# Changing a nanobody against a Deinococcus DsbD domain

The target is the thiol:disulfide interchange protein DsbD N-terminal domain-containing protein from Deinococcus: MIPALLLAATLGGAPSVPALTVSVRPPPGVGFNVRGPSLITVQAGTYRREFPLTGVPDPTYPDAFRAVRPLSVRLPARVRGPVTLHAHLFLCDRVSGVCTVQEHTRRVTLKAGTTVPVVLQLPAER

The starting nanobody, numbered sequentially along its chain: QVQLVESGGGLVQAGGSLRLSCAASRRTSRILIMAWFRQAPGKEREFVAKIEVYSGGTTYGDSVKGRFTISRDKGKNTVYLQMDSLKPEDTAVYYCAASLTLPLGGGLEPYDYWGQGTQVTVSS

All structures and binding effects here come from computation rather than measurement.

## R30→Y

Can I make this CDR1 change without losing predicted binding?

Result: No, binding likely drops from that of the starting design, our first reference. The binder's R30 lies against target V101 and E103, and with tyrosine the model finds no reliable pose. A flexible, positive side chain probably suits that acidic neighbor better than a neutral ring.

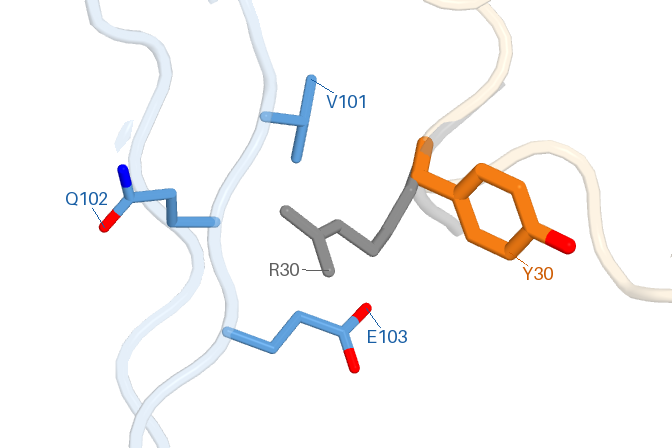
R30→Y near target V101 and E103, with the old side chain gray, the new one orange and target residues blue. Here and below, any dashes link polar atoms that lie close in one sampled model; the text counts only contacts that most of the models share.

## E52→P and Y54→R

Does this CDR2 pair strengthen predicted binding?

Result: No, modelled binding weakens. In the reference, binder E52 forms a salt bridge with target R35, while binder Y54 rests on target P37 and F90. The candidate gives up both the acid and the ring, and its placement becomes uncertain. Either change could be responsible.

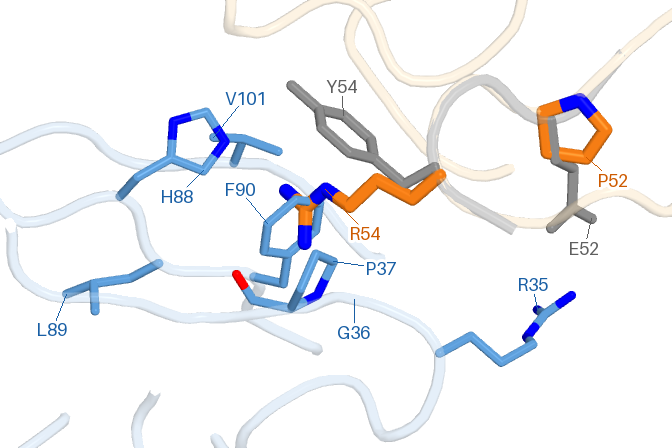
E52→P and Y54→R overlaid on the earlier pose, near target R35, P37 and F90.

## L104→N

Does this CDR3 candidate retain less predicted affinity than the reference?

Result: Yes, it is expected to retain less. Binder L104 nestles among target Y61, D63, C92, G97 and C99, and makes a backbone hydrogen bond with G97. Asparagine is similar in size but polar, and yields no dependable pose, suggesting that this spot prefers a greasy side chain.

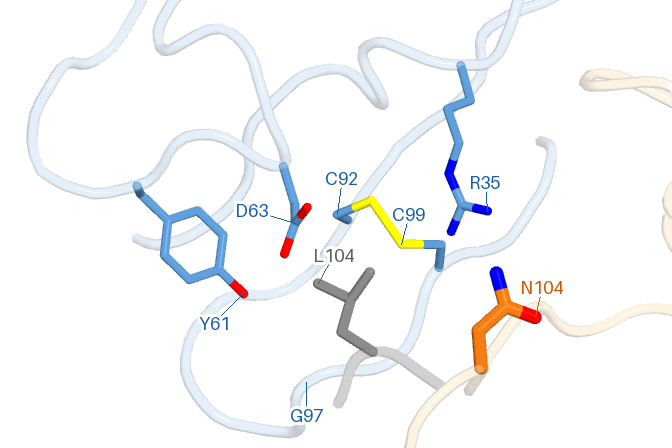
L104→N overlaid on the earlier pose, among target Y61, D63, C92, G97 and C99.

## R30→G

Can I use glycine here and keep the predicted binding?

Result: No, binding probably falls. Glycine removes the side chain that meets target V101 and E103, and the model cannot settle on a complex. Since tyrosine also fares worse, the position seems to need reach and positive charge rather than simply more room.

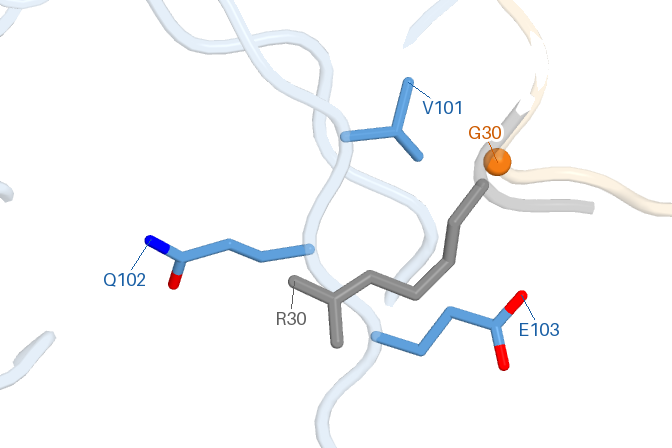
R30→G beside target V101 and E103.

## L32→I

Does this CDR1 swap bring stronger computed binding?

Result: No, binding is predicted to weaken. Binder L32 sits against target F90, T100 and V101, whereas the isoleucine candidate has no trustworthy pose. The two side chains are equally large, but isoleucine branches nearer the backbone, so shape may matter as much as hydrophobicity.

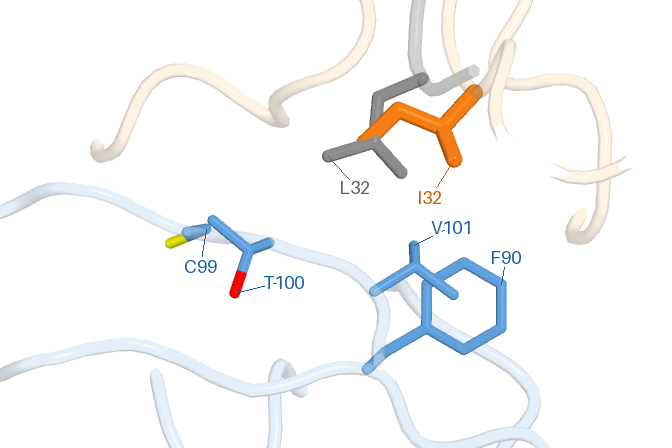
L32→I next to target F90, T100 and V101.

## P103→R

Is predicted affinity lower with this CDR3 change?

Result: No, it is computed to be much higher. The binder's proline only grazes target G97, while arginine lies along target V98. Its long hydrocarbon stem may cover the valine, and losing proline may free the loop, though one new contact hardly explains so large a gain. This candidate becomes the reference.

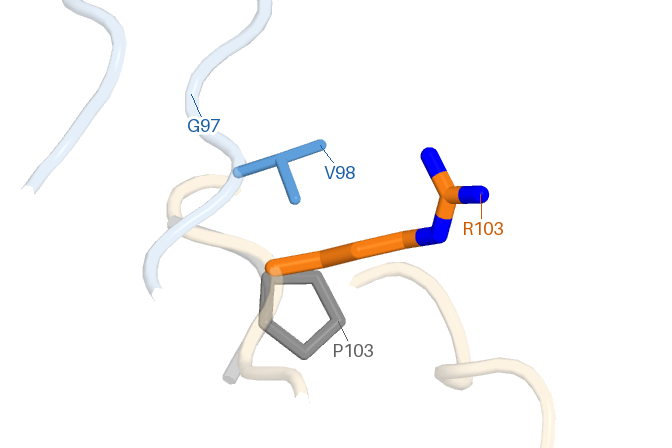
P103→R beside target G97 and V98.

## L100→T and L104→T

Can I put threonine at both CDR3 positions without a predicted loss?

Result: No, expected binding drops sharply. Binder position 100 just brushes target C99 and T100 either way. Binder T104 hydrogen-bonds to target Y61 and G97 and still touches D63, but loses leucine's contacts with C92 and C99. Binder R30 also slips off target V101.

The changes are not tested separately, but the earlier asparagine result supports the idea that polar groups replace L104 poorly.

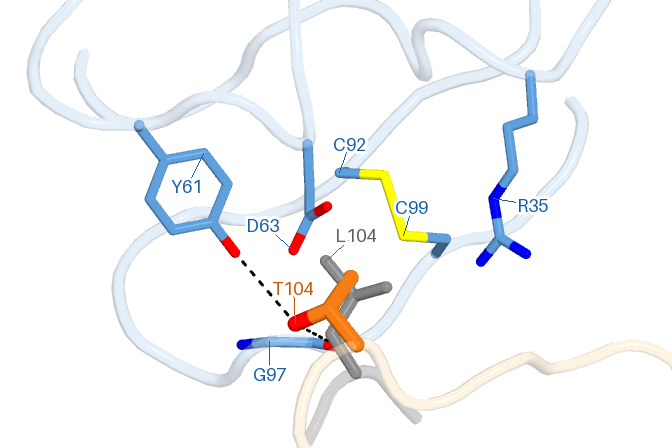
L104→T among target Y61, D63, C92, G97 and C99.

## R30→K

Does lysine here give stronger modelled binding?

Result: No; predicted binding roughly matches the reference. Binder R30, which in this reference also forms a salt bridge with target E103, gives way to a lysine that keeps the contacts with V101 and E103 but not the bridge. A long, positive side chain appears sufficient. The reference keeps arginine.

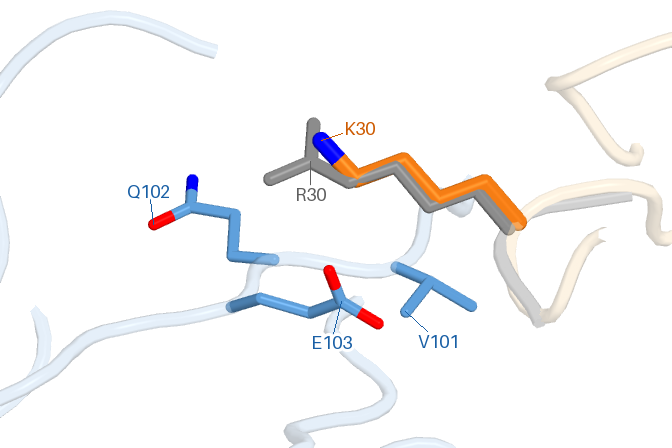
R30→K alongside target V101 and E103.

## L102→R

Does this CDR3 candidate hold less computed affinity?

Result: Yes, it is predicted to hold less. Binder L102 leans on target C99 and pairs with it through a backbone hydrogen bond. Arginine preserves the bond but loses the side-chain contact and brings positive charge close to target R35. Repulsion is a plausible cause.

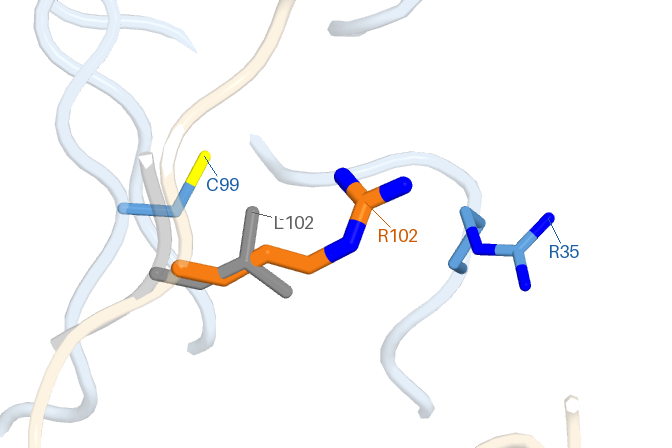
L102→R near target R35 and C99.

## S29→Y

Can I enlarge this CDR1 residue without sacrificing predicted binding?

Result: Yes, binding should improve. Binder S29 offers a hydrogen bond to target E103. Tyrosine instead spreads across target L39, H88 and F90 and hydrogen-bonds to E50, so its ring and hydroxyl both find partners.

That apparently outweighs two contacts lost elsewhere, binder T101 with target V98 and binder L102's side chain with target C99. Y29 joins R103 in the new reference.

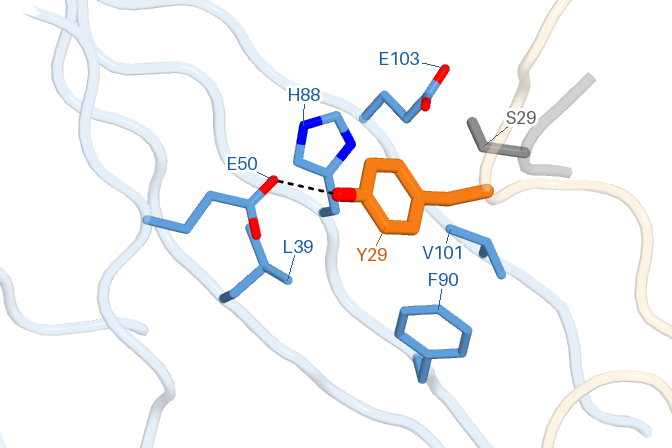
S29→Y with target L39, E50, H88, F90 and E103.

## R30→K and Y54→R

Does this combination bring stronger predicted binding?

Result: No, modelled binding is far weaker. The reference has binder R30 against target V101 and E103, and binder Y54 against target P37 and F90; the candidate has no convincing pose. Lysine alone made little difference in an earlier reference, so suspicion falls on replacing the ring with a charge, although that change is never tested alone.

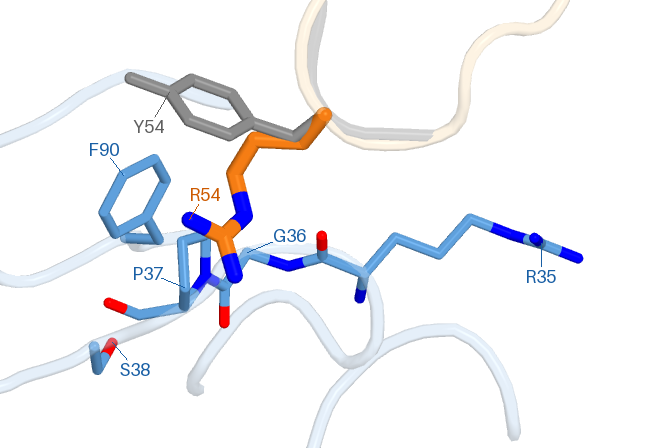
Y54→R overlaid on the earlier pose, near target R35, P37 and F90.

## L32→F

Does phenylalanine here leave less predicted affinity?

Result: Yes, the model expects much less. The binder's leucine fits against target F90, T100 and V101, but the larger ring leaves the complex without a clear arrangement. Together with the isoleucine result, this suggests a site that is particular about shape.

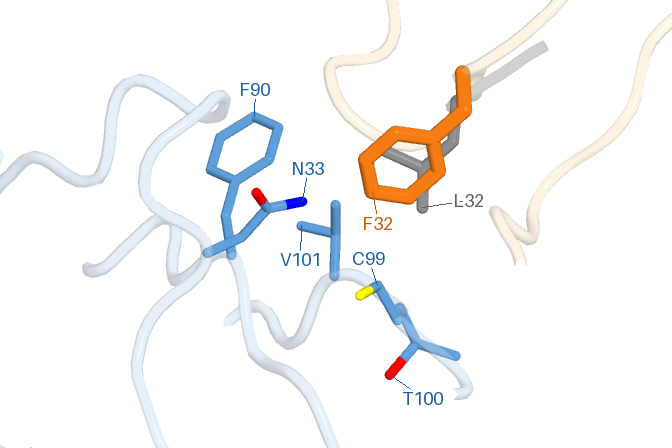
L32→F beside target F90, T100 and V101.

## T101→L and L102→S

Can I make both CDR3 changes and preserve predicted binding?

Result: Yes, binding should hold about steady. Binder T101 only skims target V98, C99 and T100, while leucine makes firmer contact with V98. Binder S102 keeps the backbone hydrogen bond to target C99, which needs no particular side chain. The changes may each be neutral or may offset one another, and neither is carried forward.

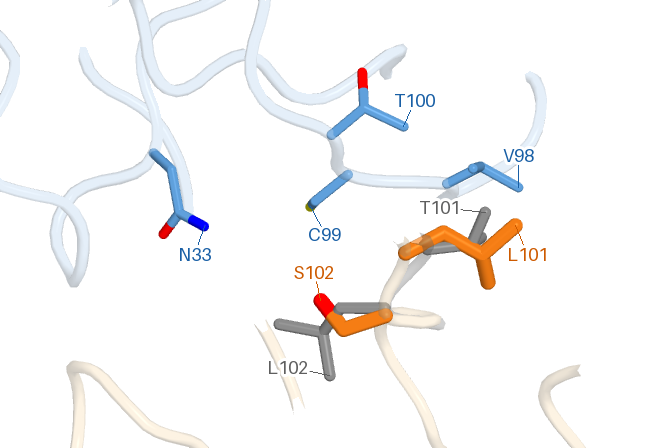
T101→L and L102→S along target V98, C99 and T100.

## Y29→I and L32→G

Does this CDR1 pair strengthen computed binding?

Result: No, predicted binding weakens greatly, and no credible pose emerges. The candidate removes the binder tyrosine that reaches target L39, E50, H88 and F90, along with the leucine that covers F90, T100 and V101. Stripping both from one patch probably costs too much packing, but their shares cannot be separated.

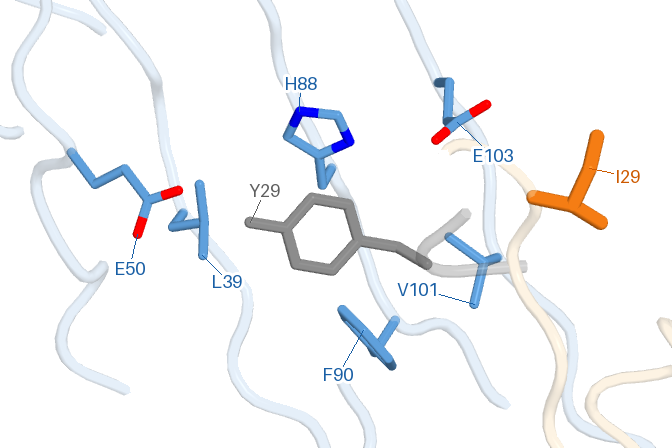
Y29→I overlaid on the earlier pose, near target L39, E50, H88 and F90.

## L100→E and G105→R

Does this CDR3 candidate retain less modelled affinity?

Result: No, it is predicted to hold more. Binder G105 has no lasting contact, whereas arginine hydrogen-bonds to the backbone of target R94, V95 and S96. Its guanidinium group is well suited to a loop's exposed carbonyls. Binder E100, like the leucine before it, scarcely meets target C99 and T100.

Elsewhere, binder R30 regains its salt bridge with target E103 while losing its packing against V101, and binder L102 again leans on target C99. R105 looks the likelier contributor, but nothing isolates it. Both changes enter the reference.

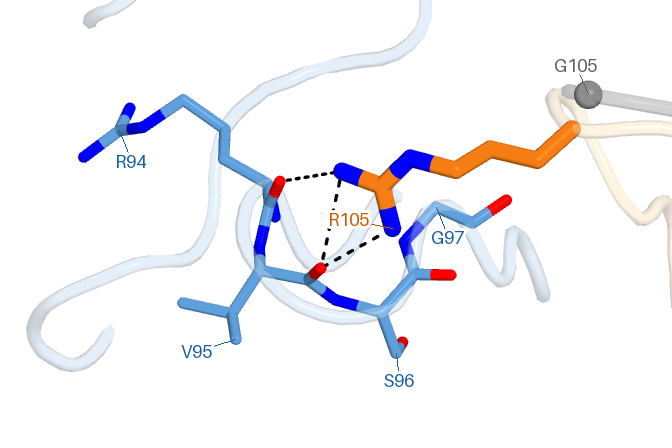
G105→R beside target R94, V95 and S96.

## Y54→K

Can I use lysine at this CDR2 position without losing predicted binding?

Result: No, binding likely declines. Lysine still reaches target F90, but touches G36 in place of P37, and binder Y29 loses its own contact with F90. A flat ring probably fits the target's proline and phenylalanine better than a charged chain, consistent with both candidates carrying R54.

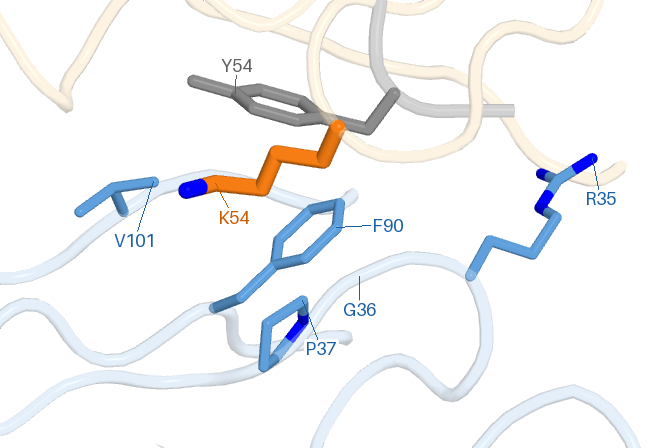
Y54→K near target G36, P37 and F90.

## Y29→F and L32→I

Do these CDR1 changes bring stronger predicted binding?

Result: No, computed binding weakens. Lacking the hydroxyl, binder F29 loses the hydrogen bond to target E50 and leaves L39 and F90, settling against H88, V101 and E103. Binder I32 keeps only target V101.

Binder R30 loses target E103, and binder R105 loses its bond to target S96, though binder T101 regains target V98. Since L32→I alone fared worse earlier, the hydroxyl's own importance remains uncertain.

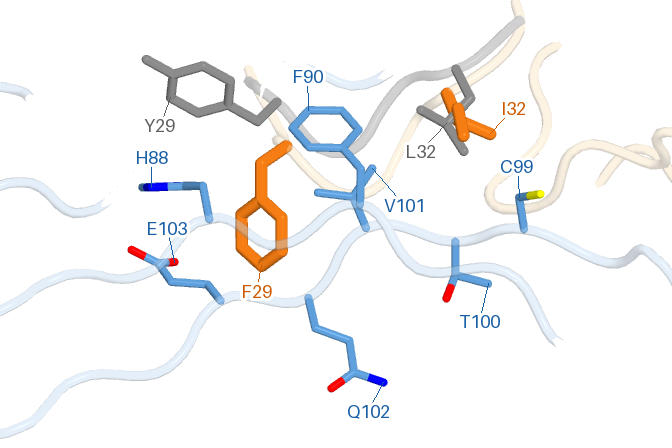
Y29→F and L32→I near target H88, F90, V101 and E103.

## What this target wants from a binder

The best design carries S29→Y, L100→E, P103→R and G105→R. It has a confidently modelled interface and is predicted to bind far better than the start.

Its sequence: QVQLVESGGGLVQAGGSLRLSCAASRRTYRILIMAWFRQAPGKEREFVAKIEVYSGGTTYGDSVKGRFTISRDKGKNTVYLQMDSLKPEDTAVYYCAASETLRLRGGLEPYDYWGQGTQVTVSS

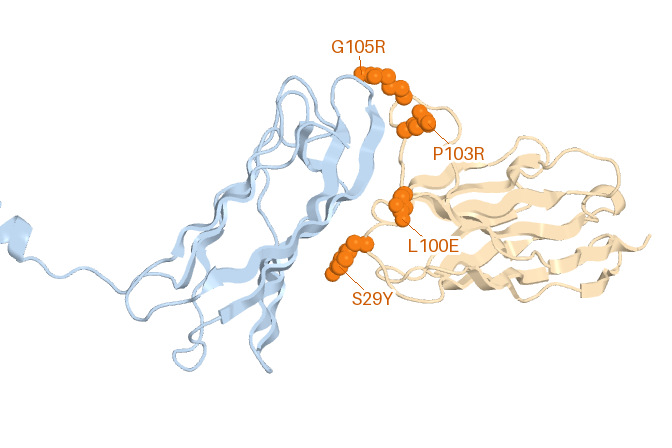
The final complex, with the target pale blue, the binder pale orange and side chains that differ from the start as orange spheres.

Around target F90, the predictions favor tyrosine at binder position 29, leucine at 32 and tyrosine at 54. They also favor a long, positive side chain at binder position 30, facing target E103. Binder E52 pairs with target R35, though its contribution is never isolated.

In CDR3, the favored designs keep backbone hydrogen bonds from binder 102 to target C99 and from binder 104 to target G97, with leucine at 104 against target Y61, D63 and C99. Arginine at binder 103 gives the largest predicted gain. Arginine at binder 105 reaches the backbone of the target's R94–S96 loop, with its benefit seen only alongside E100.

The predictions argue against reshaping binder L32, putting tyrosine or glycine at 30, making 104 polar, or placing positive charge at 54 or 102.